User: The target is an archaeal DNA ligase D 3'-phosphoesterase domain-containing protein.

Target sequence: MPIFVVHSHFARNHHYDLRLEFNGALKSWAVPKEPPLNHGVKRLAIQVPNHPLSYAKFQGKIKEGYGKGIVKIWDKGTFKTISKSKNKIEVNFKGRKLKGRYALVLFRKPKQWLFFKEKI

Starting minibinder: EEDDNDYSIKVKAKDENGKEIELNIPYFKKKDENGNEKVEVYFAAIKLDGSLEVLDMYKAIMTLEEAEKKAEEFMKAIKEGKQKEFLEKLKKQ

Structure prediction before any mutation:
Amino acid sequence: MPIFVVHSHFARNHHYDLRLEFNGALKSWAVPKEPPLNHGVKRLAIQVPNHPLSYAKFQGKIKEGYGKGIVKIWDKGTFKTISKSKNKIEVNFKGRKLKGRYALVLFRKPKQWLFFKEKI
Amino acid sequence: EEDDNDYSIKVKAKDENGKEIELNIPYFKKKDENGNEKVEVYFAAIKLDGSLEVLDMYKAIMTLEEAEKKAEEFMKAIKEGKQKEFLEKLKKQ
Repeated sequence: MPIFVVHSHFARNHHYDLRLEFNGALKSWAVPKEPPLNHGVKRLAIQVPNHPLSYAKFQGKIKEGYGKGIVKIWDKGTFKTISKSKNKIEVNFKGRKLKGRYALVLFRKPKQWLFFKEKI
Repeated sequence: EEDDNDYSIKVKAKDENGKEIELNIPYFKKKDENGNEKVEVYFAAIKLDGSLEVLDMYKAIMTLEEAEKKAEEFMKAIKEGKQKEFLEKLKKQ
């Protein structure tokens, strides 16, 4: 079953990274604010390059260098794809925090998506 | 496989500095209970000040003709700085 991870990166600007397994890689978005836990919360998600699957297990303190800060796994689990197209991804998350039906919808090309929990 | 299912109505506007920006109003084909063709369309109000923060979003199911008309109205609302008022009107329907 495909995996997902949400990294929380405590650096100068705290942000989140949403990563979804598709075709052996992690399709990835930077999320400046905490991912939505309720259907009323809408987030900007900025698509970034895909990451290797092995990165899903990464966490730790980056003490020096350009990515300095603390990277923690904020959530992880599996997901089912409900639908996927170029501009819309709907998934059912089975995580500890992200649970249920969520959508990513591209609203400003090429890389700016809406990220939100759907009403069921 | 469907031919992307990815459609958008493009809206060109200017930010507060006069810089041209292009926004998409994405829509996706749906069928209602009777098999009639509809679209699921997404309107989002965003800050145009470079932060691009999402202020609000409204999802609706309507005909494509209605979505195109509402997209034109939304474009006017963006140019007048009234995105949120537009979304509030949609939510009251």

Advisor: All structures and outcomes here are computed predictions, untested by experiment.

User: Tell me plainly whether p.Tyr42Lys in the binder helps or harms binding.

Advisor: Neither, as predicted, so the starting sequence remains the working design. Tyr42, on the binder's fourth strand, hydrogen-bonds to target Lys88 and rests against Val105 and Phe116. Lysine keeps only Val105, probably through its long hydrocarbon stem. The pose shifts, and binder Asp6 trades its hydrogen bonds for a salt bridge to target Lys109, which may offset the loss.

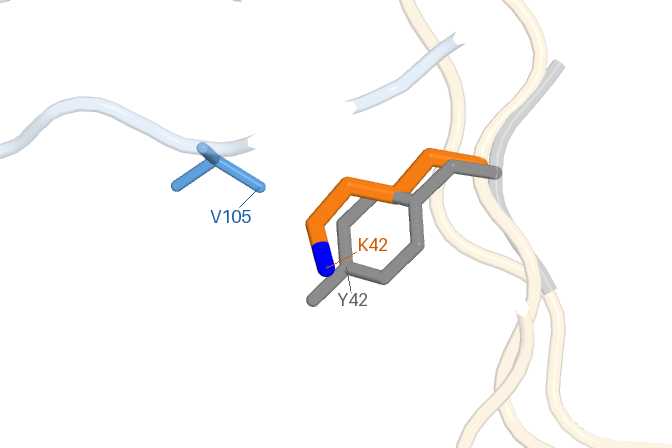
The p.Tyr42Lys site near target Val105, with the old binder laid onto the new pose, the old side chain gray, the new one orange and target residues blue. The close-ups each come from a single predicted structure, whose polar contacts are dashed; the discussion ignores those that don't recur across predictions.

User: How is binding affected by p.Ser8Ala?

Advisor: Hardly at all in the prediction, and the mutation is not kept. Neither serine nor alanine at this first-strand position holds a lasting contact with the target, so the hydroxyl seems dispensable.

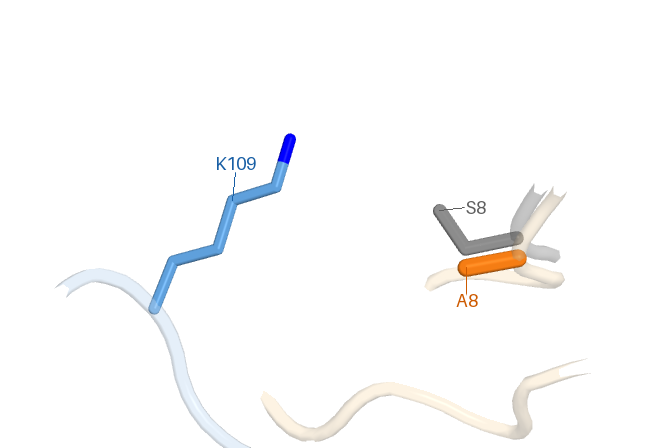
The p.Ser8Ala site with target Lys109.

User: Does p.Tyr42Glu weaken or strengthen the binder's grip?

Advisor: It weakens the predicted grip and is dropped. The model cannot place this candidate reliably. Both glutamate and lysine give up the ring, but glutamate has less hydrocarbon to offer target Val105 and may bring a negative charge near target Glu118. That could explain why only lysine is tolerated.

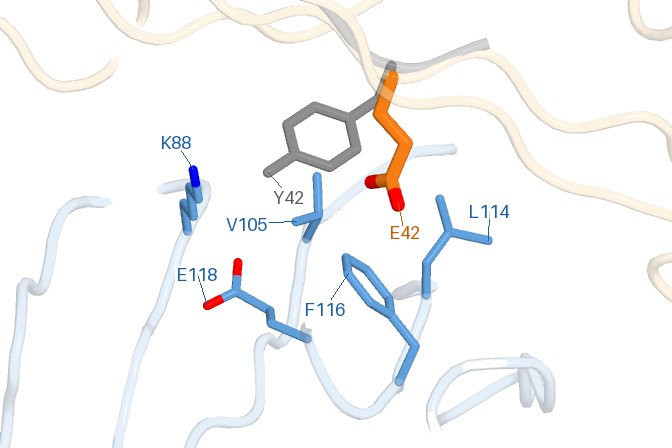
The p.Tyr42Glu variant laid onto the earlier pose, with target Lys88, Val105, Leu114, Phe116 and Glu118.

User: Does p.Pro26Lys help or harm?

Advisor: It harms predicted binding and is set aside. Pro26, on the binder's second strand, sits against target Val105, whereas the lysine candidate has no dependable pose. A long, charged side chain is probably a poor substitute for a compact ring on this nonpolar patch.

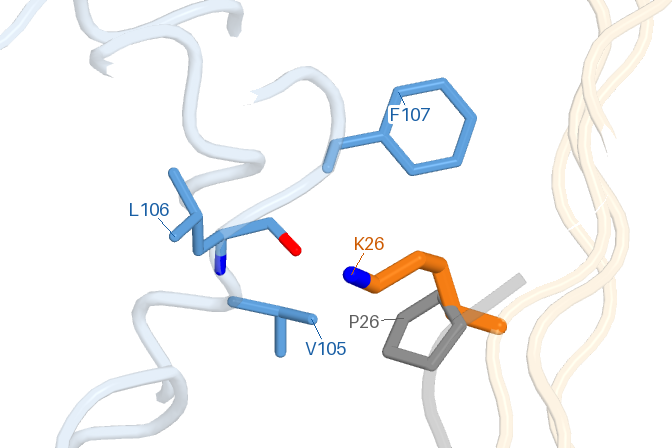
The p.Pro26Lys site with target Val105, Leu106 and Phe107.

User: What does p.Leu52Gly do to binding?

Advisor: It greatly improves predicted binding, and this candidate becomes the working design. Leu52, in a binder loop, leans on target Arg108, while glycine only grazes Leu44, Phe107, Arg108 and Gln112. The gains appear elsewhere: binder Val54 reaches target Arg43 and Phe107, and binder Tyr42 reaches Leu114. Less bulk and a more flexible backbone may let these neighbors settle closer.

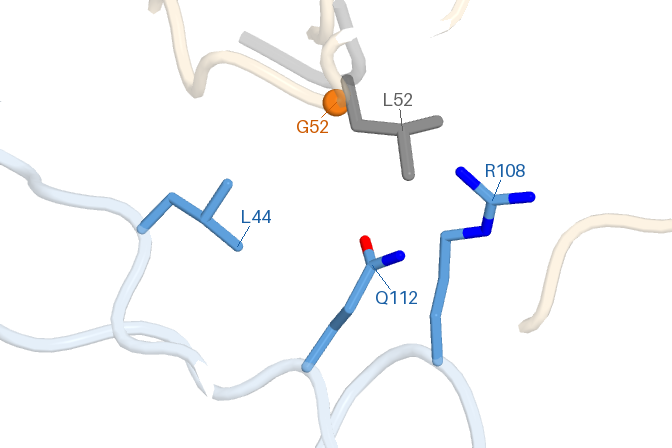
The p.Leu52Gly site with target Leu44, Arg108 and Gln112.

User: Is the grip stronger or weaker with p.Met75Leu?

Advisor: Much weaker in the model, so methionine stays. This position in the binder's helix makes no stable target contact with either residue, though binder Leu23 loses its hold on target Arg108. Branched leucine might disturb the binder's own packing, but the contacts do not explain so large a drop.

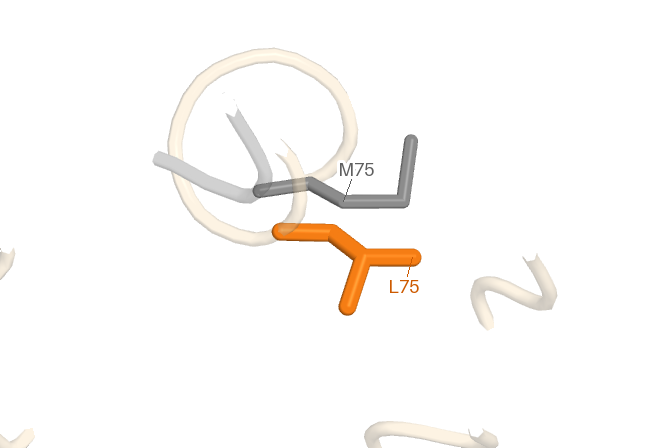
The p.Met75Leu site, with no target residue close enough to draw.

User: Tell me whether p.Phe28Arg helps or harms.

Advisor: It harms predicted binding badly and is discarded. Phe28, on the binder's third strand, lies against target Lys88 and Val105. With arginine, no trustworthy pose emerges. The likely trouble is that a nonpolar ring gives way to a positive charge beside the already positive Lys88.

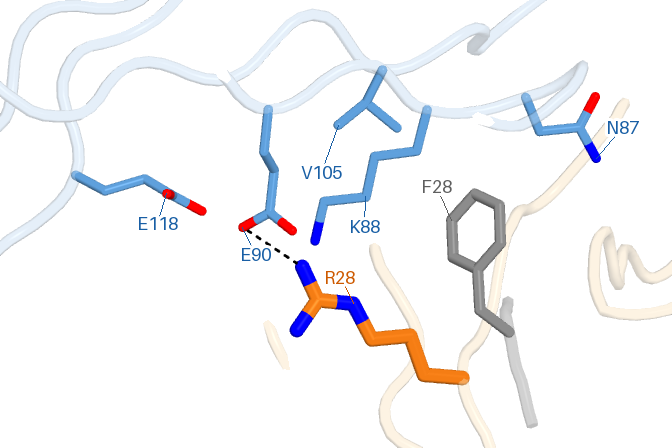
The p.Phe28Arg site with target Asn87, Lys88, Glu90, Val105 and Glu118.

User: How does binding respond to p.Asp6Ile?

Advisor: Very negatively, by prediction, so aspartate is retained. From a loop near the binder's N-terminus, Asp6 hydrogen-bonds to target Ser85 and the backbone of Asn87. The isoleucine candidate cannot be positioned with confidence. Its side chain forms no hydrogen bonds and presumably suits this polar, lysine-rich stretch of the target poorly.

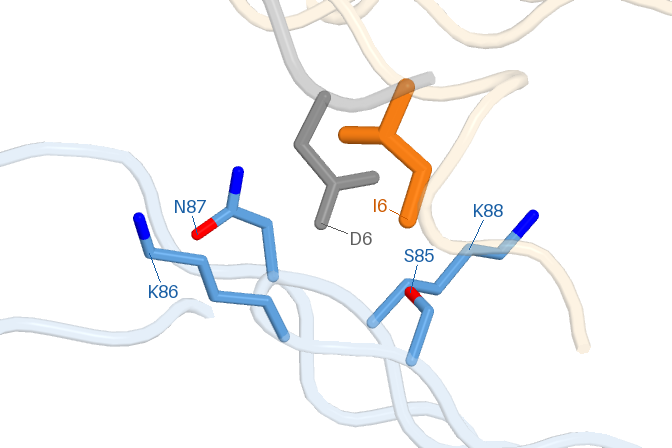
The p.Asp6Ile site with target Ser85, Lys86, Asn87 and Lys88.

User: Does p.Phe28Tyr loosen or tighten the grip?

Advisor: It loosens the modelled grip considerably and is not adopted. Tyrosine keeps the contacts with target Lys88 and Val105 and even adds a hydrogen bond to the backbone of Asn87, so the contacts alone do not account for the result. Since arginine also fares badly, this site may favor a wholly nonpolar side chain.

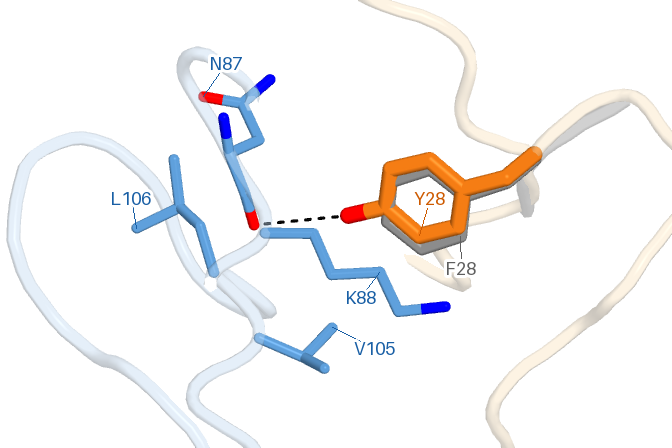
The p.Phe28Tyr site with target Asn87, Lys88, Val105 and Leu106.

User: Is p.Glu1Asp a help or a harm?

Advisor: Neither, really, in the prediction, and the working design stands. The binder's terminal glutamate only brushes target Lys84 and Ser85. The shorter aspartate keeps the charge and loses that faint contact, which apparently matters little.

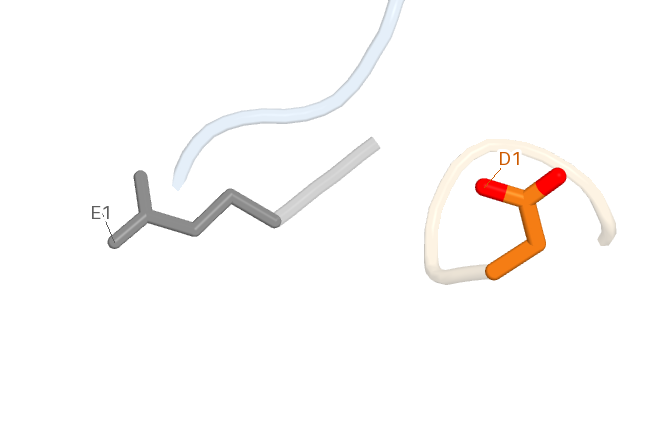
The p.Glu1Asp site, with the old binder laid onto the new pose and no target residue close enough to draw.

User: How is binding affected by p.Lys47Ala?

Advisor: Positively, according to the model, so it joins p.Leu52Gly in the working design. Neither residue at this loop position engages the target, but the pose shifts. Binder Asp6 leaves target Ser85 and Asn87 to rest against Lys86 and form a salt bridge with Lys109, which binder Ser8 now touches too. Removing a positive charge may help against such a basic surface, though any effect is indirect.

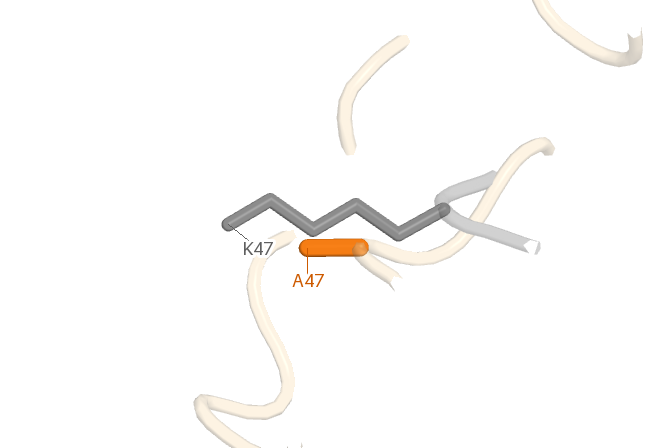
The p.Lys47Ala site, with no target residue close enough to draw.

User: Does p.Pro26Leu weaken or strengthen the grip?

Advisor: It sharply weakens the predicted grip and is rejected. In the current pose, Pro26 nestles against target Leu106, Phe107 and Lys109, while leucine leaves the binder's placement uncertain. With both lysine and leucine faring poorly, being nonpolar seems insufficient here. Proline's compact shape or its restraint on the backbone is probably what counts.

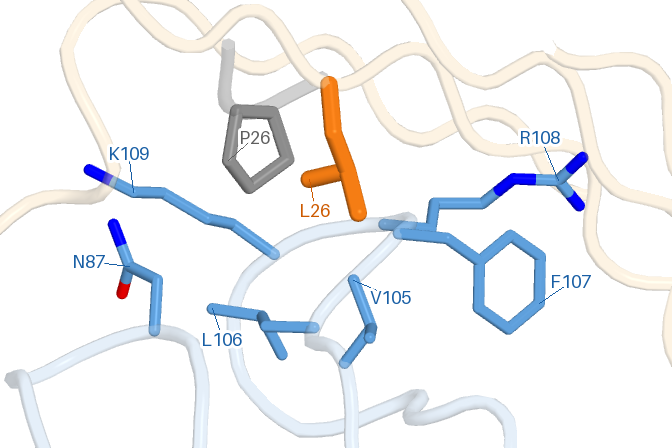
The p.Pro26Leu variant laid onto the earlier pose, with target Asn87 and Val105 through Lys109.

User: Tell me plainly whether p.Ala44Pro helps or harms.

Advisor: It does great harm to predicted binding, so alanine stays. Ala44, on the binder's fourth strand, touches target Phe107 and Leu114, and its backbone hydrogen-bonds to Arg108. Proline keeps the nonpolar contacts but loses that bond, and binder Asp6 and Ser8 let go of target Lys109. Lacking a backbone NH, proline may well distort the strand.

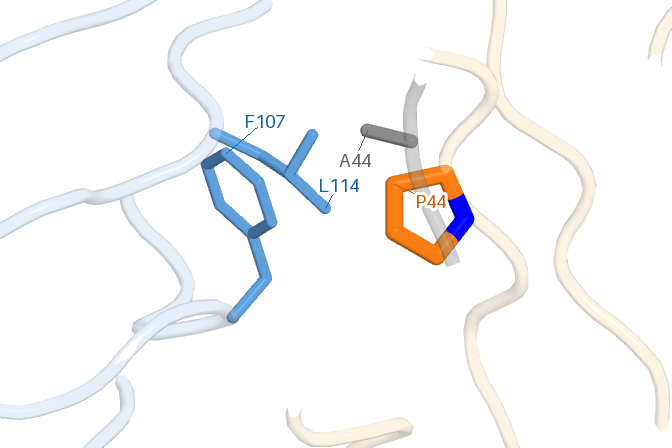
The p.Ala44Pro site with target Phe107 and Leu114.

User: What happens to binding with p.Leu23Ala?

Advisor: Predicted binding falls steeply, and the mutation is left out. Leu23, on the binder's second strand, lies along target Arg108, which alanine is too short to reach. Neighboring binder Asn24 also loses its backbone pairing with target Lys109. Despite new contacts elsewhere, the result suggests that leucine holds this strand in place.

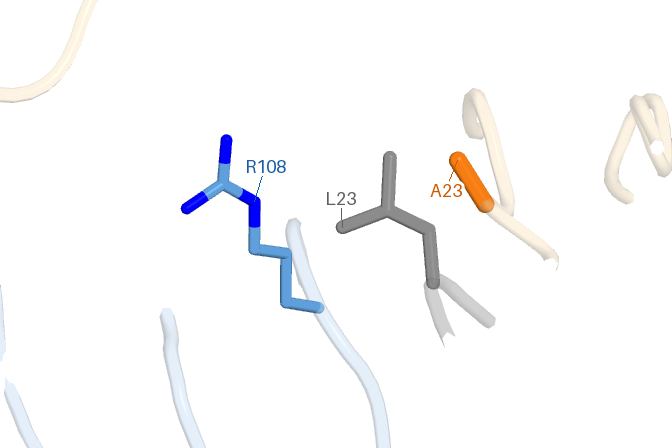
The p.Leu23Ala site with target Arg108.

User: On the current working design, does p.Ser8Ala weaken or strengthen the grip?

Advisor: Neither, as the predicted grip is essentially unchanged, and serine stays. Binder Ser8 now touches target Lys109, but alanine does the same. Once again the hydroxyl appears to contribute little.

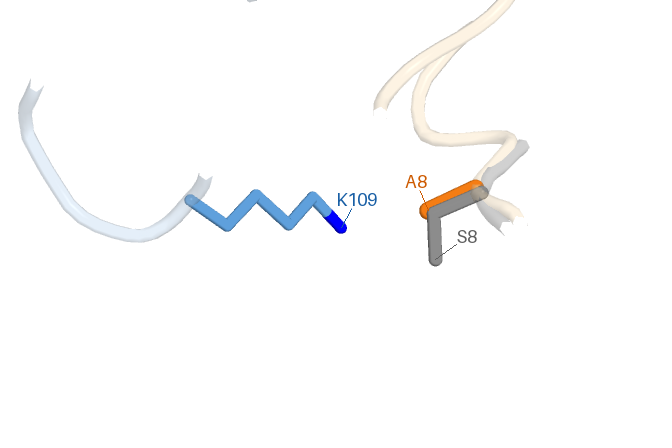
The p.Ser8Ala site beside target Lys109.

User: Does p.Glu40Asp help or harm?

Advisor: It harms computed binding severely and is not carried forward. Glu40, on the binder's fourth strand, forms a salt bridge with target Lys88, whereas aspartate makes no persistent target contact. The charge is the same, but the side chain is one carbon shorter, so reach is the likely explanation.

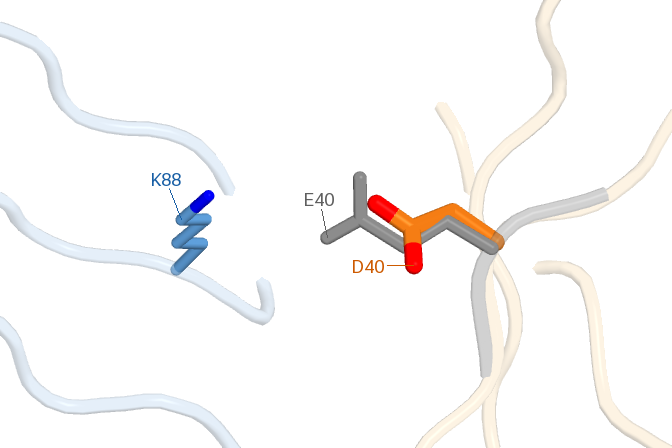
The p.Glu40Asp site with target Lys88.

User: How is binding affected by p.Ile25Gln?

Advisor: Positively in the prediction, and the mutation enters the working design. Ile25, on the binder's second strand, only skims target Phe107. Glutamine hydrogen-bonds to that residue's backbone, and binder Pro26 gains contact with target Arg108, although binder Ser8 slips off Lys109. The amide probably helps by supplying a polar partner that isoleucine cannot.

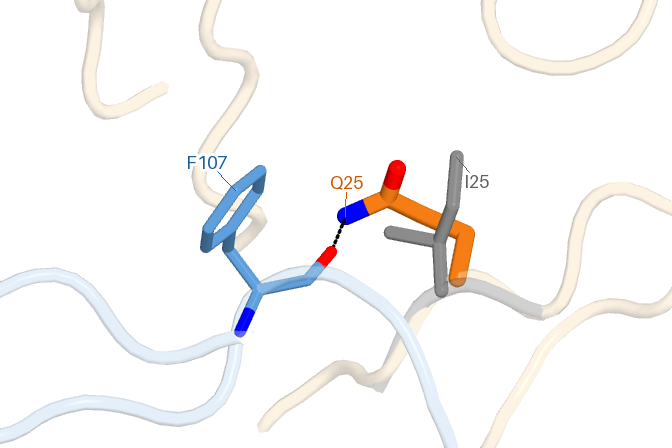
The p.Ile25Gln site with target Phe107.

User: Which design is best overall?

Advisor: The one carrying p.Ile25Gln/p.Lys47Ala/p.Leu52Gly. It is predicted to bind far better than the starting design, and its interface is modelled with confidence.

Final sequence: EEDDNDYSIKVKAKDENGKEIELNQPYFKKKDENGNEKVEVYFAAIALDGSGEVLDMYKAIMTLEEAEKKAEEFMKAIKEGKQKEFLEKLKKQ

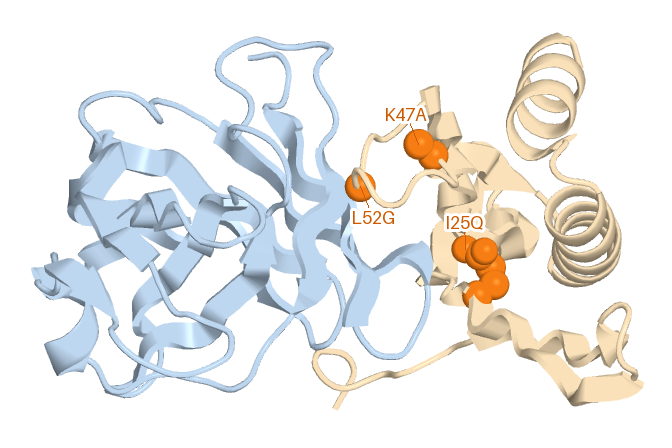
The whole final complex, with the target pale blue, the binder pale orange and side chains that differ from the start as orange spheres.

User: What does this target want from a binder?

Advisor: The predictions favor a binder strand fitted closely along the target's Val105 to Lys109 segment. On that strand they favor leucine at 23 against Arg108, backbone pairing from Asn24 to Lys109, a hydrogen-bonding glutamine at 25 and compact proline at 26.

Around it, they favor nonpolar contact: phenylalanine at binder position 28 against target Lys88 and Val105, and alanine at 44 against Phe107 and Leu114, with its backbone free to hydrogen-bond. Binder Ile46, Val54 and Met57 extend this surface, though no candidate tests them. Position 42 accepts tyrosine or lysine, both able to reach target Val105.

The target's lysines call for well-placed acids: binder Asp6 for Lys86 and Lys109, and Glu40 for Lys88. Small residues are favored in the binder's loops at 47 and 52, while the mutations tried at 1 and 8 matter little.

The predictions argue against isoleucine at 6, shorter side chains at 23 or 40, longer ones at 26, polar groups at 28, glutamate at 42 and proline at 44. They also favor leaving binder Met75 alone, even though it sits away from the interface.